User: The target is a stress-response A/B barrel domain-containing protein from leotiomyceta: MFKVSDAEDRRKILDQYKTLKQNAVKDGKPYIVTCEVGETGQDPRSKGWNIVAKTTFASKADMDYYDNECEAHKGLKVFAKPLVEDVTTVWFESIFSE

The starting antibody Fv is: VH: QVQLQESGPGLVKPSETLSLTCTVSGFSLTGVLIHWVRQAPGKGLEWLGVIDVDGDTVYNTPFTSRLTISVDTSKNQFSLKLSSVTAADTAVYYCARDKERYLDHWGQGTLVTVSS VL: EIVLTQSPDFQSVTPKEKVTITCRASQSVLSYLHWYQQKPDQSPKLLIKHASTLASGIPSRFSGSGSGTDFTLTINSLEAEDAATYYCQQSLISPWTFGQGTKLEIK

Co-folded model of the target and the binder:
């Protein structure tokens, strides 16, 4: 989740995500299962977190590759960092099988 | 007044390391990226890589094994090192500022010739 | 990697004429396409940012258009000082890439 107060900066970050799934590769093959990104609705419960990105992987190993080795993700992080005021990251396994 | 200036030796021997410095002034480094771009004589522009104030980098794929870009924020200086150079690395080297995802200011460039 | 292909590579033009330069991207760059002018022995200079926005201090005879994969730089009434090489550049996907350049000369 991101805190990004400037609307133009939010658009720039969302644009970076638009090609992430197709450009992110592991051993030359796409490996991200789903990528869902959006601006949060106006709601005081959001506490200023105004962009949410959810990426889904087939395994923890693919998630670790995304976090530590993926060049497409590294590029996104470098270009997004100057625009974000705060970031928080969590991971989880769904309690549902799909 | 935004300024970037490249400096370094103009001549480097084959197999040695090319080392350049970009000194910047007239703007805050906060929220800014510095890119390195080169241009071989009579050729087009080639993007080498980018660095932020924290020292995080992205390199163009052909250069990942030879290129190091670094920053010293206390001196407003960005450095480029390219190891194991050949004649193909002869070029004018530019540093350039990225504030809004385009290169809005460029240094004057410095010619580096790789020759025996 | 996104390849940018400019057309033409070279053009000799008469002053006061309209000049059109195209840039085609191998995949969509949205509007993250920028134009630079480089005169002999000089650094590149930003002309157009984000496909169509004129950079500060650039004459209004320059304009840019397009989105996605097809972009155009137009000089509506060419002046002698416009003799230069022009490059398009995309900033959506790392690595950043440049077109091969278009050289304009004055007849």
């Amino acid at each position: 989740m991101f805190k990004v107060s400037d609307a133009e900066d939010r658009r720039k970050i969302l644009d970076q995500y638009k090609t992430l799934k197709q450009n992110a590769v592991k051993d030359g093959k796409p490996y991200i299962v789903t990528c869902e990104v959006g601006e949060t609705g106006q709601d005081p419960r959001s506490k200023g977190w105004n962009i949410v990105a959810k990426t889904t992987f087939a395994s923890k190993a693919d998630m670790d590759y995304y976090d530590n080795e993926c060049e497409a993700h590294k590029g996104l992080k470098v270009f997004a960092k100057p625009l974000v005021e705060d970031v928080t990251t969590v991971w989880f396994e769904s309690i549902f099988s799909e | 007044q935004v300024q970037l200036q490249e400096s370094g030796p103009g001549l480097v021997k084959p197999s040695e390391t090319l080392s350049l410095t970009c000194t910047v002034s007239g703007f805050s480094l906060t929220g800014v990226l510095i890119h390195w771009v080169r241009q071989a004589p009579g050729k087009g522009l080639e993007w080498l890589g980018v660095i932020d104030v924290d020292g995080d980098t992205v390199y163009n794929t052909p250069f990942t094994s030879r290129l190091t870009i670094s920053v010293d924020t206390s001196k407003n200086q960005f450095s480029l090192k390219l190891s194991s150079v050949t004649a193909a690395d002869t070029a004018v080297y530019y540093c350039a500022r990225d504030k809004e995802r385009y290169l809005d200011h460029w240094g004057q460039g410095t010619l580096v010739t790789v020759s025996s | 990697e996104i390849v940018l292909t400019q057309s033409p590579d070279f053009q000799s033009v008469t002053p006061k004429e309209k000049v059109t330069i195209t840039c085609r991207a191998s995949q969509s760059v949205l509007s993250y396409l920028h134009w630079y002018q480089q005169k002999p022995d000089q650094s590149p200079k930003l002309l157009i940012k984000h496909a169509s926005t004129l950079a500060s201090g650039i004459p209004s005879r320059f304009s840019g258009s397009g989105s996605g994969t097809d972009f155009t730089l137009t000089i509506n009434s060419l002046e002698a000082e416009d003799a230069a090489t022009y490059y398009c550049q995309q900033s959506l996907i790392s690595p950043w890439t440049f077109g091969q350049g278009t050289k304009l000369e004055i007849k």

Where does it sit?

Reply: On a mostly helical patch. Heavy Leu33, heavy His35 and light Trp96 surround target Phe79. Heavy Asp52, Asp54 and Asp56 form salt bridges with target Lys81, while light Leu30, Tyr32 and Leu92 cover target Asp15. Numbering is sequential along each chain. All structures and binding effects here are computed predictions, not experimental results.

User: What does light Leu92→Arg do?

Reply: It is predicted to diminish binding sharply. In CDR-L3, leucine rests against target Asp15 and makes a backbone hydrogen bond to target Gln16. Arginine could in principle pair with the aspartate, yet the variant has no reliable placement, suggesting that a long, charged side chain fits poorly.

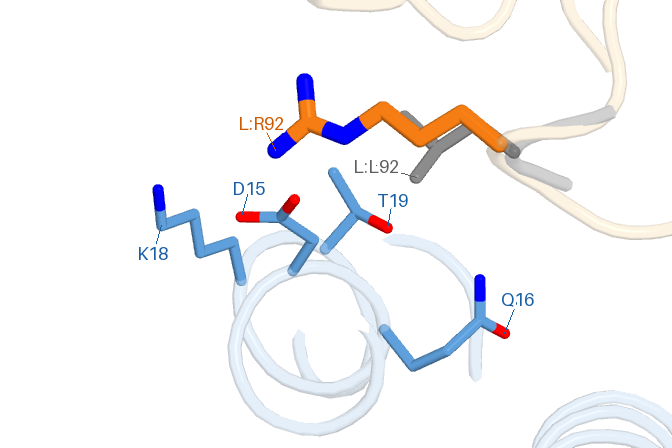
Light Leu92→Arg near target Asp15 and Gln16, with the old side chain gray, the new one orange and target residues blue. The close-ups each come from a single predicted structure, whose polar contacts are dashed; the text goes by what most predictions agree on, which may be fewer bonds.

User: And light Leu92→Pro?

Reply: It scores far below the starting design, with no dependable pose. Proline restricts the backbone and may distort the loop that meets target Asp15 and Gln16.

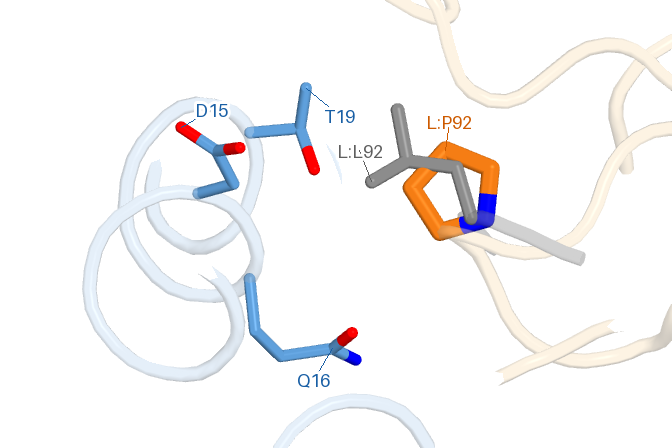
Light Leu92→Pro beside target Asp15, Gln16 and Thr19.

User: What about heavy Glu100→Asp + heavy Arg101→Thr + light Leu92→Ile?

Reply: The combination is predicted to be neutral and is not kept. In CDR-H3, aspartate retains both the salt bridge to target Lys12 and the like-charge encounter with target Asp9. Threonine gives up arginine's packing against target Lys12 and Phe79. Isoleucine still covers target Asp15, without the backbone hydrogen bond.

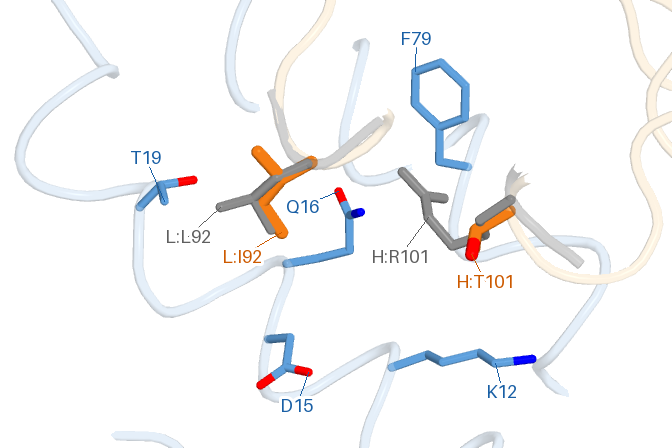
Light Leu92→Ile and heavy Arg101→Thr with target Lys12, Asp15, Gln16 and Phe79.

User: How does heavy Val50→Phe + heavy Glu100→Ser + light Tyr32→Asp fare?

Reply: It underperforms badly in silico, and no credible complex emerges. Phenylalanine adds bulk near target Val78 and Phe79, serine removes a salt bridge, and aspartate puts an acid where tyrosine hydrogen-bonds to target Asp15. Crowding or repulsion is plausible, but this trial cannot separate the changes.

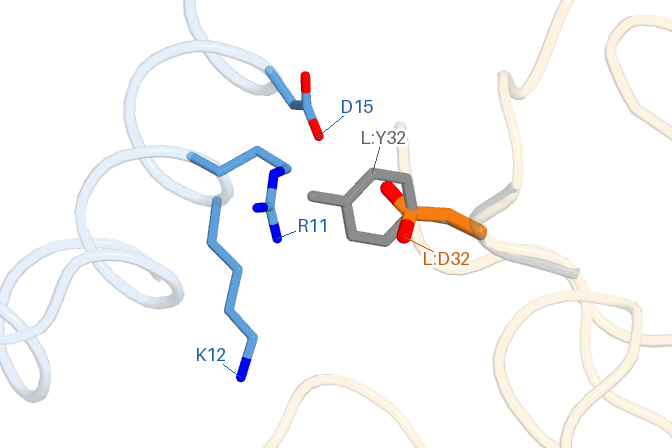
Light Tyr32→Asp, laid onto the earlier pose, near target Arg11, Lys12 and Asp15.

User: And light Ile93→Gln?

Reply: It scores about level with the starting design, so isoleucine stays. Packing against target Thr19 gives way to hydrogen bonds with target Thr19 and Asn23. Those bonds may only repay the cost of taking polar groups out of water.

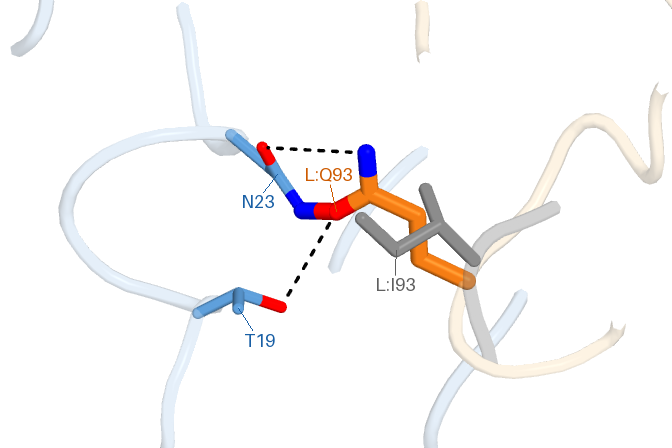
Light Ile93→Gln beside target Thr19 and Asn23.

User: What happens with heavy His35→Val?

Reply: This change is expected to reduce affinity. The CDR-H1 histidine lies against target Phe79, which the shorter valine may not reach, though the variant's pose is too uncertain to tell.

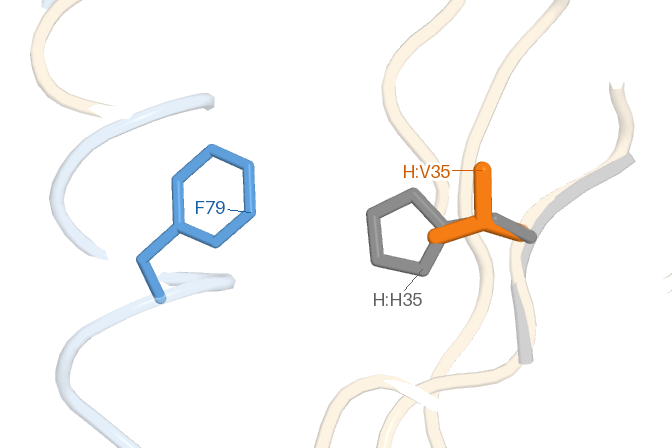
Heavy His35→Val next to target Phe79.

User: And heavy Val50→Trp?

Reply: It is predicted to be strongly deleterious. This CDR-H2 valine only grazes target Val78 and Phe79, but light contact need not mean spare room. As in the trial containing phenylalanine here, no reliable pose results, suggesting that large rings crowd the site.

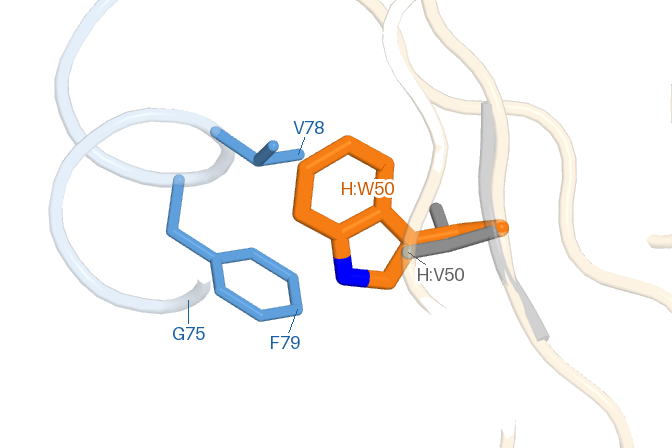
Heavy Val50→Trp, laid onto the earlier pose, near target Gly75, Val78 and Phe79.

User: What about heavy Glu100→Ser alone?

Reply: It is predicted to boost binding and becomes the best design so far. Serine gives up the salt bridge to target Lys12 but removes a negative charge beside target Asp9, and that relief may outweigh the loss. Target Gln16 also switches hydrogen-bond partner from light Leu92 to heavy Arg101. The earlier combination containing this serine probably suffers from its other changes.

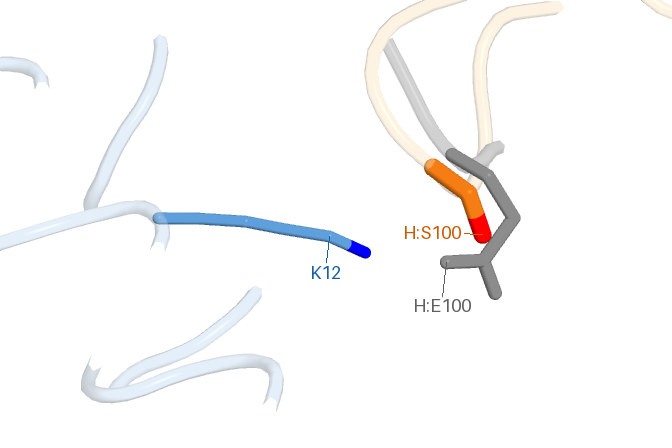
Heavy Glu100→Ser beside target Lys12.

User: On that background, what does light Leu30→His do?

Reply: It scores far below the best design so far and cannot be placed with confidence. The CDR-L1 leucine leans on target Asp15, and a more polar, rigid ring may not reproduce that fit.

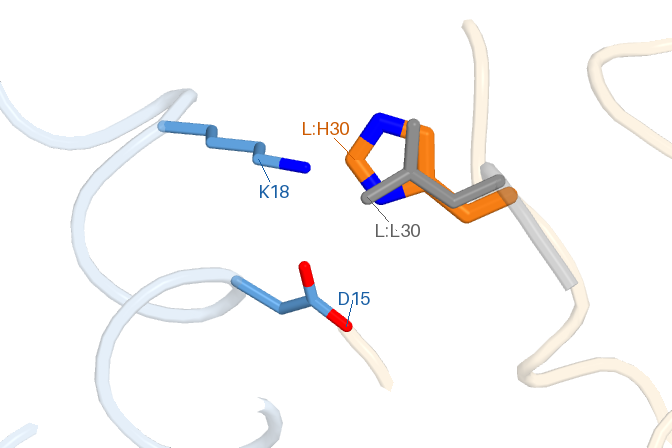
Light Leu30→His near target Asp15 and Lys18.

User: And light Leu30→Trp + light Tyr32→Asp + light Leu92→Lys?

Reply: Together they are expected to reduce affinity greatly. All three original residues touch target Asp15, so its surroundings change in both shape and charge. With no trustworthy pose, no single change can be blamed.

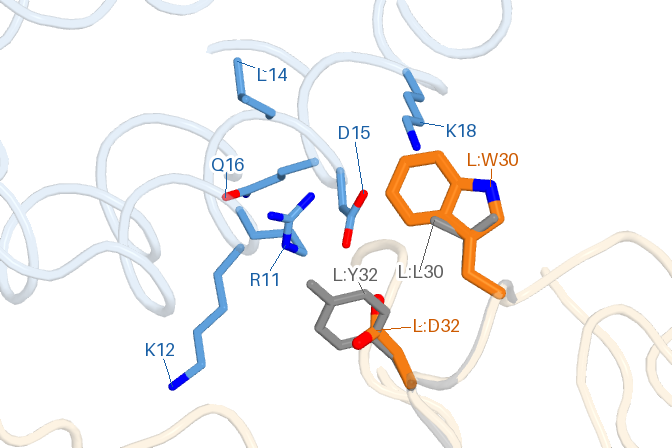
Light Leu30→Trp and Tyr32→Asp, laid onto the earlier pose, around target Lys12, Asp15 and Lys18.

User: How about heavy Gly31→His + heavy Asp52→Arg + light Tyr32→Arg?

Reply: This set underperforms severely in silico, leaving the pose unresolved. The glycine only skims target Pro82, but the aspartate pairs with target Lys81 and the tyrosine contacts target Lys12 and Asp15. Both arginines could therefore face repulsion from lysines.

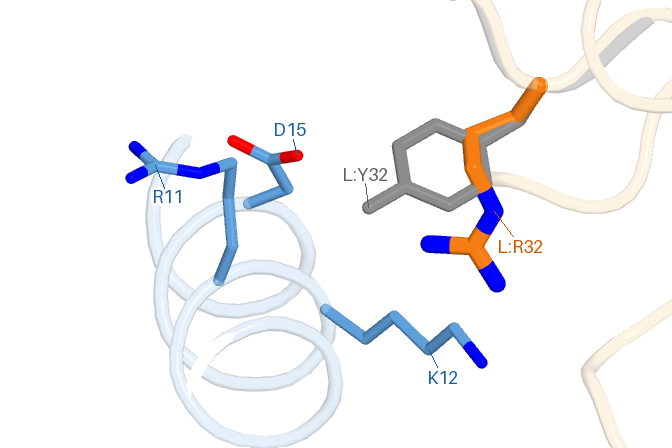
Light Tyr32→Arg, laid onto the earlier pose, near target Arg11, Lys12 and Asp15.

User: And heavy Gly31→Lys + heavy Lys99→Arg + heavy Arg101→Phe?

Reply: The trio is expected to enhance affinity, and all three join the best design so far. Heavy Arg101's hydrogen bonds to target Gln16 and the Phe79 backbone give way to a ring nestled among target Lys12, Gln16, Phe79 and Leu83. Heavy Lys31 and Arg99 merely brush the area around target Pro82. The ring's broad packing is a plausible cause, but it is not tested alone, and contacts shift elsewhere too.

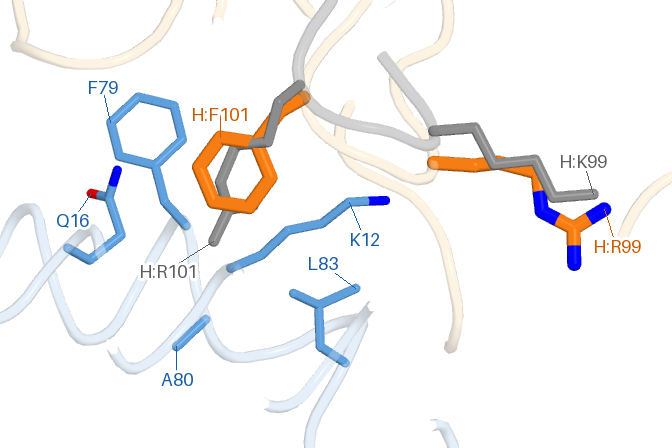
Heavy Arg101→Phe and Lys99→Arg with target Lys12, Gln16, Phe79 and Leu83.

User: What does heavy Thr30→Glu + heavy Ser100→Arg + heavy Phe101→Leu do?

Reply: It scores below the best design so far. Arginine gains a salt bridge to target Asp9 and a backbone hydrogen bond to target Lys12, but brings its charge near that lysine. Leucine loses the packing against target Gln16 and Leu83, and glutamate loses threonine's faint touch on target Pro82. Repulsion and reduced packing may both contribute.

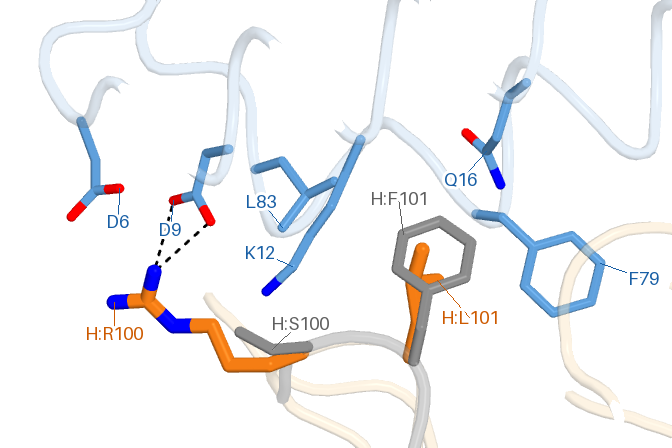
Heavy Phe101→Leu and Ser100→Arg with target Asp9, Lys12, Gln16, Phe79 and Leu83.

User: And heavy His35→Leu + light Tyr32→Asn + light Leu92→His?

Reply: These changes are predicted to diminish binding greatly, with no convincing pose. They alter the neighbors of target Phe79, Asp15 and Gln16 at once. Losing tyrosine's ring and reach may matter, but its share is unknown.

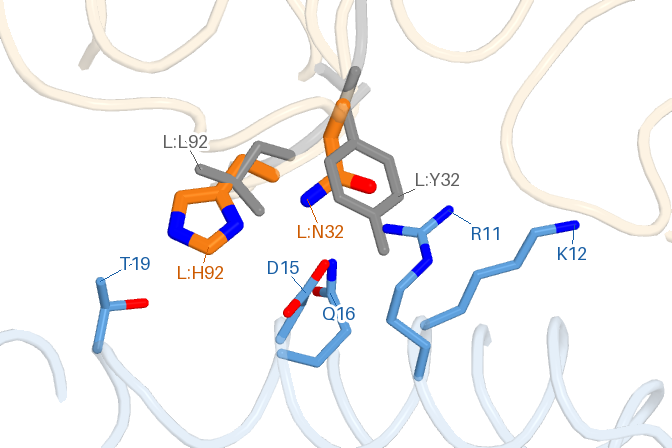
Light Tyr32→Asn and Leu92→His near target Lys12, Asp15 and Gln16.

User: What about heavy Ser100→Ala + light Ser91→Leu + light Ile93→Val?

Reply: It scores far below the best design so far. Alanine, like serine, makes little contact. Leucine trades a slight touch on target Gln16 for packing against target Phe79, which heavy Val50 loses, and valine settles against target Asn23. These contacts do not explain so large a drop.

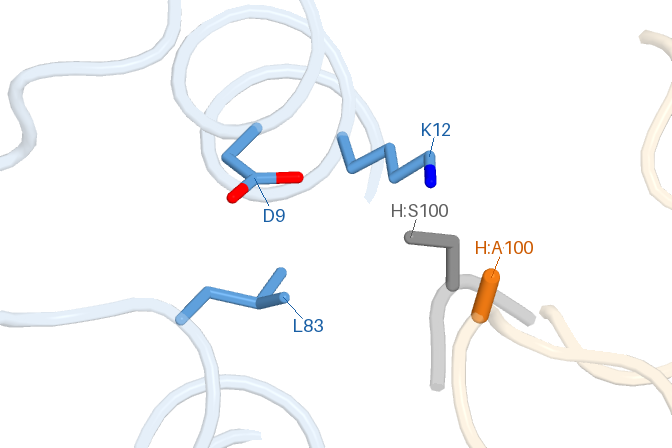
Heavy Ser100→Ala near target Asp9, Lys12 and Leu83.

User: And heavy Asp98→Leu?

Reply: It is predicted to be highly deleterious. Aspartate hardly reaches target Phe79, and leucine makes no lasting contact, so the interface offers little explanation. The aspartate may instead support the shape of CDR-H3.

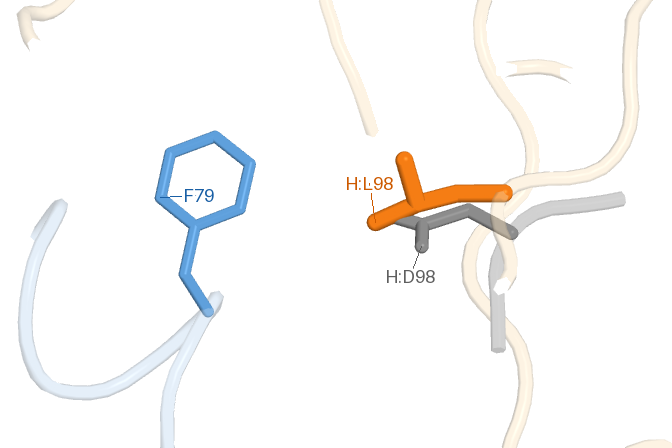
Heavy Asp98→Leu near target Phe79.

User: Which design is best overall?

Reply: The one carrying heavy Gly31→Lys + Lys99→Arg + Glu100→Ser + Arg101→Phe, with the light chain unchanged. It far outperforms the start in silico, and its interface is predicted with moderate confidence.

Its sequence is: VH: QVQLQESGPGLVKPSETLSLTCTVSGFSLTKVLIHWVRQAPGKGLEWLGVIDVDGDTVYNTPFTSRLTISVDTSKNQFSLKLSSVTAADTAVYYCARDRSFYLDHWGQGTLVTVSS VL: EIVLTQSPDFQSVTPKEKVTITCRASQSVLSYLHWYQQKPDQSPKLLIKHASTLASGIPSRFSGSGSGTDFTLTINSLEAEDAATYYCQQSLISPWTFGQGTKLEIK

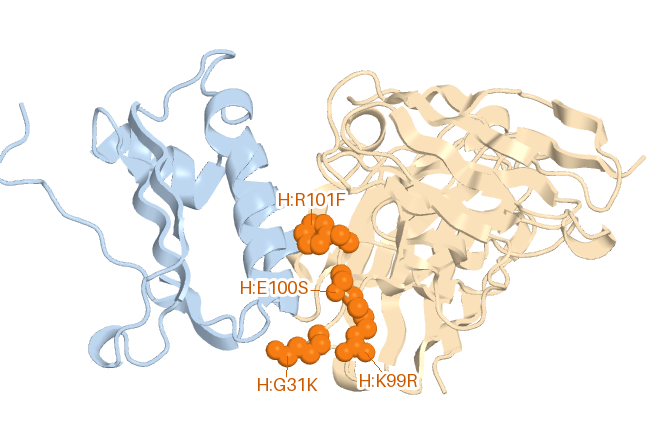
The final complex, with the target pale blue, the binder pale orange and changed side chains as orange spheres.

User: What does this target want from a binder?

Reply: The predictions favor a hydrophobic cradle for target Phe79, made of heavy Leu33, Val50 and Phe101 and light Trp96, with heavy Val58 against target Val78. Acidic heavy Asp52, Asp54 and Asp56 hold target Lys81. Light Leu30 and Tyr32 cover target Asp15, the tyrosine adding a hydrogen bond and joining light His50 against target Lys12. The predictions also favor an aliphatic residue at light 92 and a small, uncharged serine at heavy 100, between the oppositely charged target Asp9 and Lys12.

They disfavor large rings at heavy 50, arginine or proline at light 92, histidine at light 30, valine at heavy 35 and leucine at heavy 98. Replacing light Tyr32 also looks risky, although that evidence comes only from combined changes.